Q: The surface this antibody Fv covers is a mix of helices and loops on a bacterial glutathione S-transferase N-terminal domain-containing protein.

The target sequence is: MNLILYQFPECPYCQKVLKVIEELKIDVQLKNTRTSSKDREELIALNGKTQVPCLVIDKKPMLESDDIVAWLRKNYAA

The starting Fv is: VH: QVQLVQSGAEVKKPGASVKVSCKASGYTFTEYVIHWVRQAPGQGLEWMGYIFPEYGSTKYNEKFKGKATMTSDTSASTAYMELSSLRSDDTAVYYCARDKPGLPFTLAYWGQGTTVTVSS VL: DIVMTQSPSTLSASVGDRVTITCKASQSILDDLAWYQQKPGKAPKLLISDASSLESGVPSRFSGSGSGTEFTLTISSLQPDDFATYFCQQAYDLPLTFGQGTKLEIK

Modelled complex:
Amino acid sequence: MNLILYQFPECPYCQKVLKVIEELKIDVQLKNTRTSSKDREELIALNGKTQVPCLVIDKKPMLESDDIVAWLRKNYAA
Amino acid sequence: QVQLVQSGAEVKKPGASVKVSCKASGYTFTEYVIHWVRQAPGQGLEWMGYIFPEYGSTKYNEKFKGKATMTSDTSASTAYMELSSLRSDDTAVYYCARDKPGLPFTLAYWGQGTTVTVSS
Amino acid sequence: DIVMTQSPSTLSASVGDRVTITCKASQSILDDLAWYQQKPGKAPKLLISDASSLESGVPSRFSGSGSGTEFTLTISSLQPDDFATYFCQQAYDLPLTFGQGTKLEIK
């Protein structure tokens, strides 16, 4: 699966997801919506809003940090 | 519906401590940070910090480090802020607030405020 | 710390007027700007998020614009309920900071 996470490090809800990615050693491409205007514009084009975190799973977006965490744990459980 | 209900007004003498509570309802308490914001009489708003109840982790505005201590009780869905070594310039209304869903640091929900008066 | 500067500090206006409040940031904050309304003895109320997104239940006469360092709040036709103090707040970096406030008074 191709995973992309739109986030910025200062966001505590993004950190919730990032901790799970590190714990489960998941290969995810990180995009930073604060340091990259291109990444921010991509997120707006995808969802019509700047909401983070956003996990893109094979081009399908998932919002809400707790839903993202639940999905990651279900699909990458050790 | 999200509600934040704060403890009642407090009158304290200089040197005392006060602990303000903020009871949350209408959402899963551990999912969002709780911010604390103060407003001195006739003044603007100052962000004091937040607690993330899921982790018990805090971020403080440097101005309030050593003055404020933020804690939470997840079983009671309640955040607390304790102010120590009170001075007259700690007199203010203290608010708890929660983020808008999906927008960190935008404060969509506010408690009613707790007035703390410090007088000799 | 990011300094938020509002102007004017006090604004006198009549019902039906169009009013504009300006907020300037000391550095770019992208669109991460909120506007709040506060009435005496009440908590602030979020009006606008992300510089221009109107919150649910807020009358359409309120609008926000701007990005980067300069932002405006506009009330297109002032109503009696709109006399209050307005604050901008940057949501970009910690510590979160507010403008000093704009008191909107009846003329």

How do the two meet?

A: The heavy chain sits over target C11, P12 and Y13 and reaches K16 and K19. The light chain faces target R34, R40 and T50. Numbering is sequential along each chain. All structures and outcomes here are computed rather than measured, so any change in binding is a prediction. Each variant is compared with the parent, the best design so far.

Q: What does light A91T/Y92H do?

A: Both old residues make backbone hydrogen bonds with target R34, and light Y92 also rests against it. The pair scores above the start and becomes the parent. Those contacts persist, and heavy F105 now reaches target F8. A small shift in seating may explain the gain, but neither swap can be credited alone.

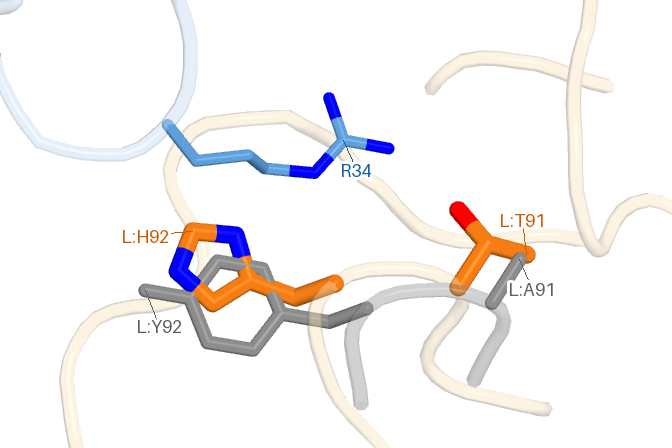
Light A91T/Y92H is shown beside target R34, with old side chains gray, new ones orange and target residues blue. In every panel, a dashed line is a polar contact in that particular model; the description keeps to bonds found in a majority of the models.

Q: And light H92N?

A: The histidine lies against target R34 and shares a backbone hydrogen bond with it. Asparagine scores about level, so the parent stays. It also leans on R34 and bonds to that residue's backbone, suggesting that either side chain can fill this role.

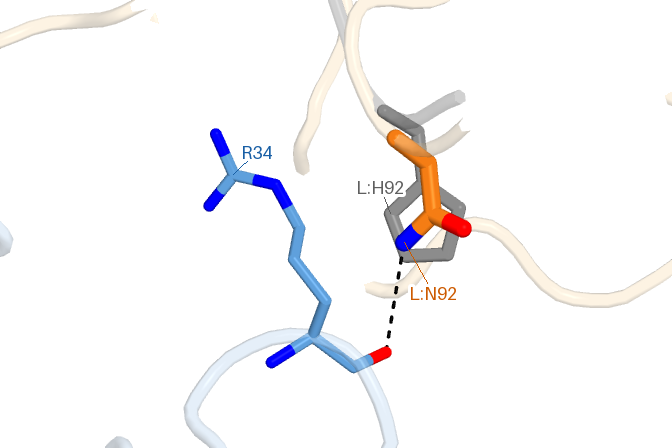
Light H92N is shown with target R34.

Q: How does heavy V33L fare?

A: The valine nestles against target P12 and Y13, with a backbone hydrogen bond to Y13. Leucine underperforms in silico. It keeps those contacts, but heavy Y32 loses touch with Y13 while heavy P104 picks up P12. The longer side chain probably nudges its neighbors out of their preferred fit.

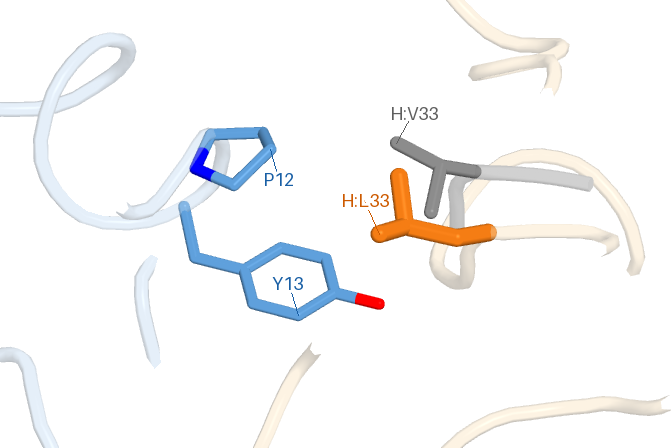
Heavy V33L appears with target P12 and Y13.

Q: What about light D50K?

A: This CDR-L2 aspartate hydrogen-bonds to target T50. The swap is disfavored by the calculation. Lysine still bonds to T50, but it brings a positive charge near target R40, so repulsion is the likely cost.

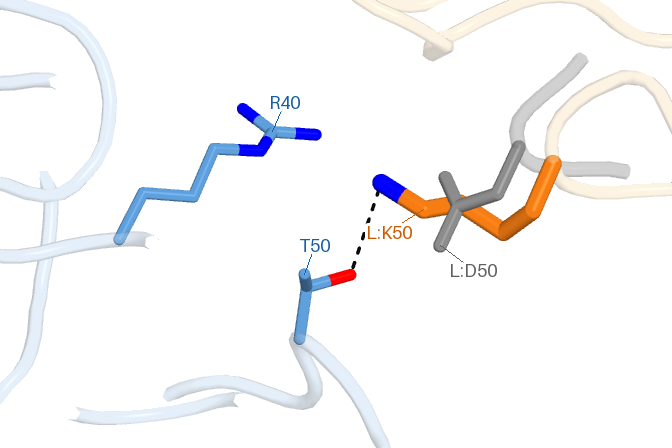
Light D50K is drawn with target R40 and T50.

Q: What happens with heavy P104G?

A: The proline, in CDR-H3, fits against target F8, C11 and Y13. Glycine scores far below the parent. The complex has no reliable predicted arrangement, so new contacts cannot be read. Removing the ring plausibly takes away nonpolar surface and loosens the loop.

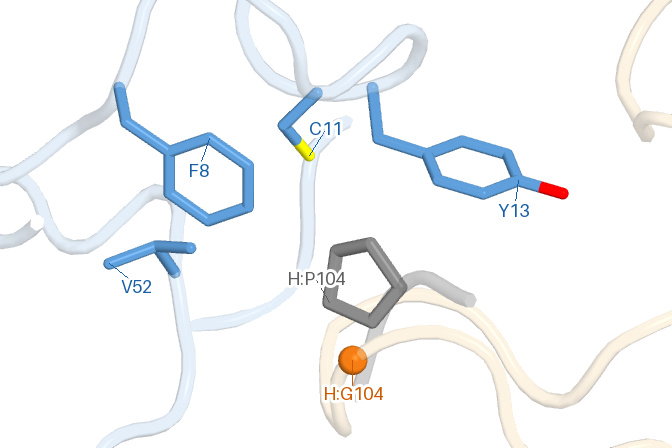
Heavy P104G is shown with target F8, C11, Y13 and V52.

Q: And heavy E31D/light D32N?

A: Heavy E31 lies against the like-charged target D66, while light D32 rests on target R34 and forms salt bridges with R34 and R40. The calculation finds little difference, and the parent stands. Heavy D31 no longer presses on D66 but stays near its charge, and light N32 hydrogen-bonds to both arginines. Neutral bonds may suffice there, or the two swaps may offset each other.

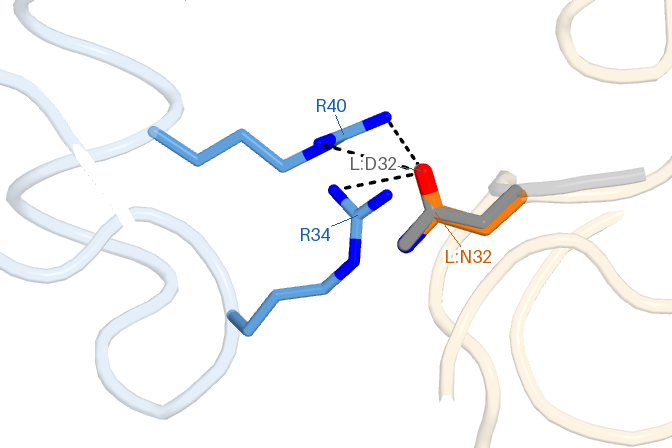
Light D32N appears with target R34 and R40.

Q: How about light H92D?

A: The histidine, again, offers target R34 close packing and a backbone hydrogen bond. Aspartate scores below the parent. The bond survives, but the packing that tyrosine, histidine and asparagine all provide is gone. That fit seems to matter more than placing an opposite charge near the arginine.

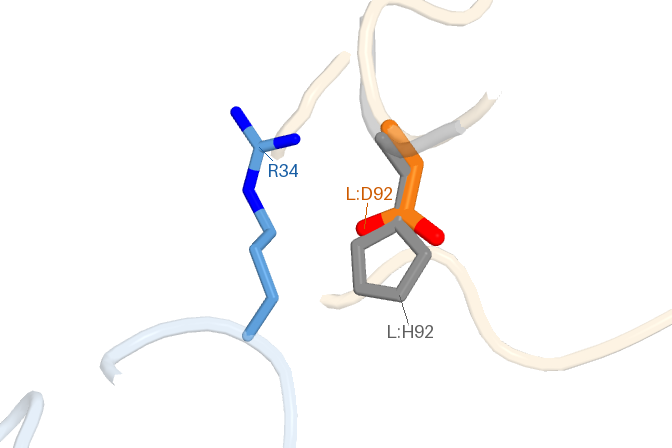
Light H92D is drawn beside target R34.

Q: What does light D31I do?

A: In the parent, this aspartate forms a salt bridge with target R40. The variant comes out about even and is not kept. Isoleucine only grazes R40, and light L30 loses its contact there too. The bridge appears dispensable, perhaps because light D32 also pairs with R40.

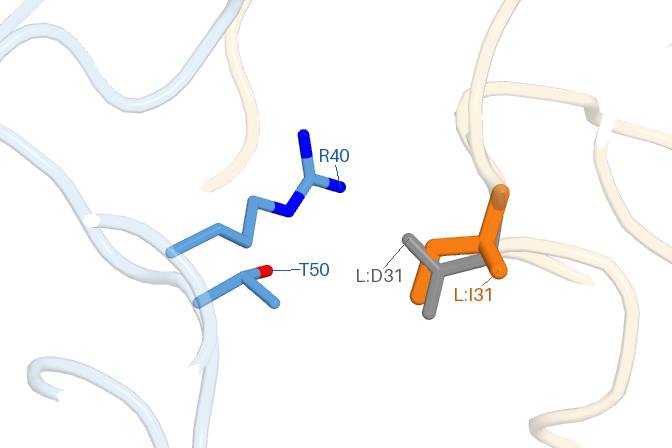
Light D31I is shown with target R40 and T50.

Q: And light D31Y/D50H?

A: Light D31 pairs with target R40, and light D50 hydrogen-bonds to target T50. Together the swaps underperform in silico. Tyrosine hardly reaches R40, and histidine touches T50 without the bond. Since position 31 tolerates isoleucine, suspicion falls on D50H, though this variant does not isolate it.

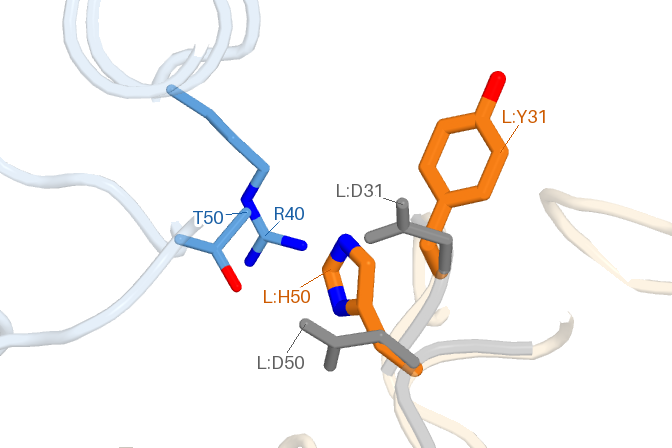
Light D31Y/D50H appears with target R40 and T50.

Q: What comes of heavy G102S/light L30E?

A: Heavy G102 just brushes target Q51 and V52, while light L30 lies against target R34 and R40. This variant is strongly disfavored by the calculation. Serine meets Q51 and hydrogen-bonds to it, while glutamate gains a salt bridge with R40 but leaves R34. These contacts do not explain so large a drop, and neither swap can be singled out.

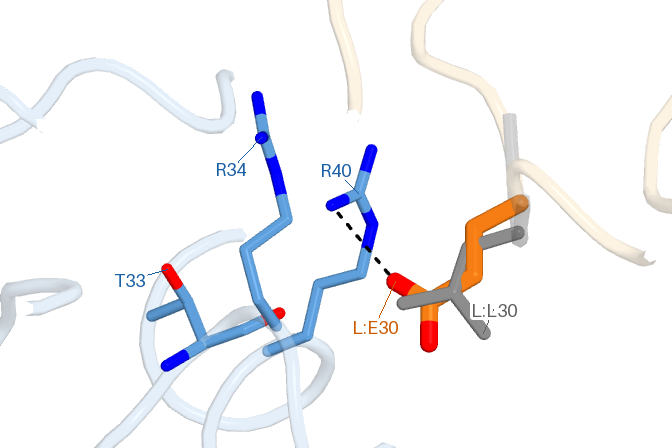
Light L30E is drawn with target T33, R34 and R40.

Q: How does heavy Y32W/E54T compare?

A: Heavy Y32 touches target Y13, and heavy E54 forms a salt bridge with target K16 while sitting near the acidic D66. The pair scores below the parent. Tryptophan still touches Y13, but threonine finds no lasting partner. The cost could lie in the lost K16 contact, the larger ring, or both.

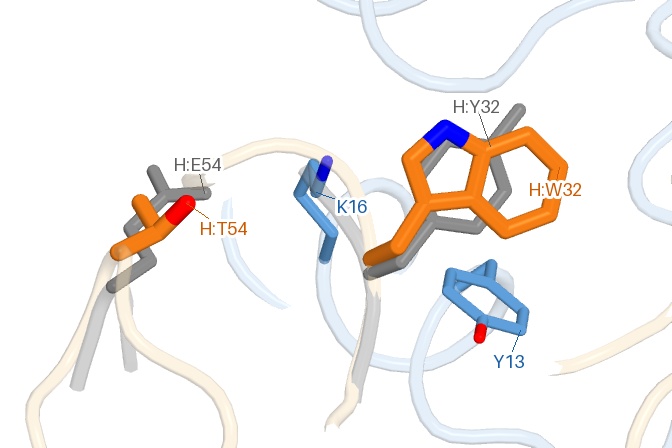
Heavy Y32W/E54T is shown with target Y13 and K16.

Q: What about heavy Y55D?

A: This CDR-H2 tyrosine makes only glancing contact with target K16 and K19. Aspartate outperforms it in silico and joins light A91T/Y92H in the parent. It forms a salt bridge with K19, while heavy E54 loses both its bridge to K16 and its closeness to target D66. A charge partner probably suits these helical lysines better than a loosely placed ring, and reduced repulsion may contribute.

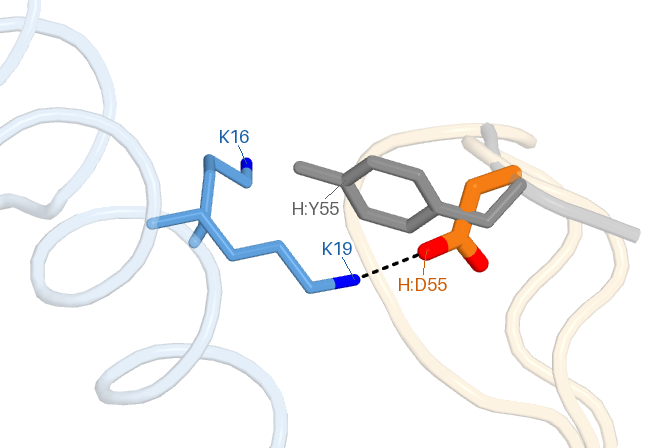
Heavy Y55D appears with target K16 and K19.

Q: And heavy F52Y?

A: The phenylalanine spans target P12, Y13 and K16. Tyrosine scores about the same, so phenylalanine stays. The ring keeps its contacts and the new hydroxyl bonds to K16, which may only repay the cost of taking those polar groups out of water.

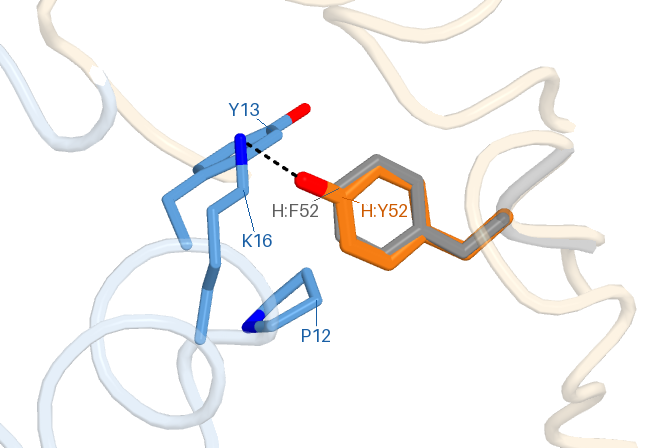
Heavy F52Y is drawn with target P12, Y13 and K16.

Q: What does heavy P104V do?

A: The proline still sits against target F8, C11 and Y13. Valine is favored by the calculation and enters the parent. It holds those contacts and adds target P12, although heavy Y32 parts from Y13 and heavy F105 from target E10. Taken with the glycine result, this suggests that the site rewards nonpolar filling more than proline's rigidity.

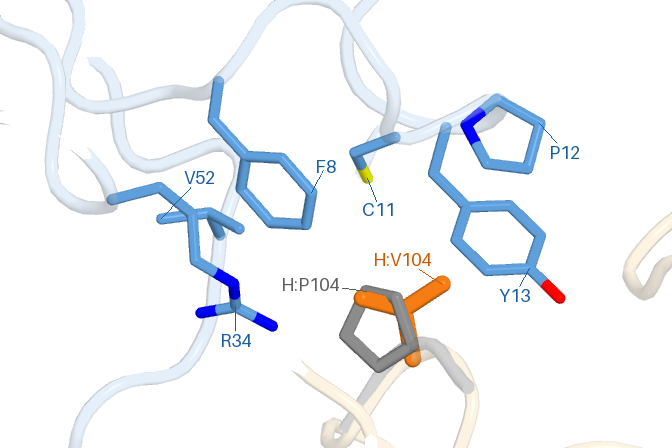
Heavy P104V is shown with target F8, C11, P12, Y13, R34 and V52.

Q: How about heavy V33Y?

A: The valine contacts target P12 and Y13 and has its backbone hydrogen bond to Y13. Tyrosine underperforms by a wide margin in silico. The modelled complex is too uncertain to assign contacts. With leucine also disfavored, the likely reason is a tight space that penalizes added bulk.

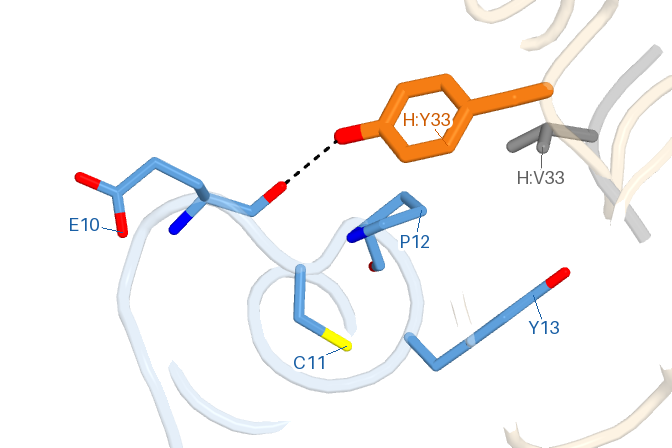
Heavy V33Y appears with target E10, C11, P12 and Y13.

Q: Which design ranks highest overall?

A: The one carrying light A91T/Y92H and heavy Y55D/P104V. It scores far above the start, and its interface is predicted with confidence.

Its sequence is: VH: QVQLVQSGAEVKKPGASVKVSCKASGYTFTEYVIHWVRQAPGQGLEWMGYIFPEDGSTKYNEKFKGKATMTSDTSASTAYMELSSLRSDDTAVYYCARDKPGLVFTLAYWGQGTTVTVSS VL: DIVMTQSPSTLSASVGDRVTITCKASQSILDDLAWYQQKPGKAPKLLISDASSLESGVPSRFSGSGSGTEFTLTISSLQPDDFATYFCQQTHDLPLTFGQGTKLEIK

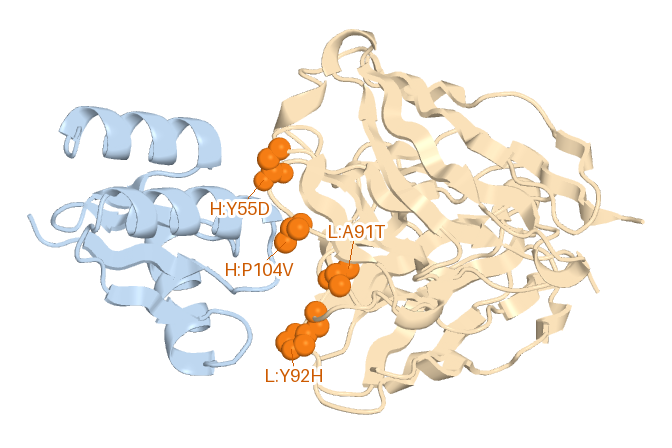
The whole final complex is shown with the target pale blue, the binder pale orange and the side chains that differ from the start as orange spheres.

Q: So what does this target want from a binder?

A: The predictions favor a closely fitted nonpolar cover over target F8, C11, P12 and Y13. That means valine at heavy 33 and 104, surrounded by the rings of heavy Y50, F52 and F105, with heavy D99 hydrogen-bonding to Y13. Tyrosine serves about as well at heavy 52.

Around that patch, they favor aspartate at heavy 55 for target K19 and at light 50 for target T50. Target R34 is best served by histidine or asparagine lying against it at light 92, alongside light T91. Light D32 pairs with target R34 and R40, while light 31 can do without its charge.

They disfavor extra bulk at heavy 33, glycine at heavy 104, lysine at light 50 and aspartate at light 92. Heavy G102S/light L30E, heavy Y32W/E54T and light D31Y/D50H are disfavored as pairs. An added hydrogen bond or salt bridge does not by itself ensure stronger predicted binding.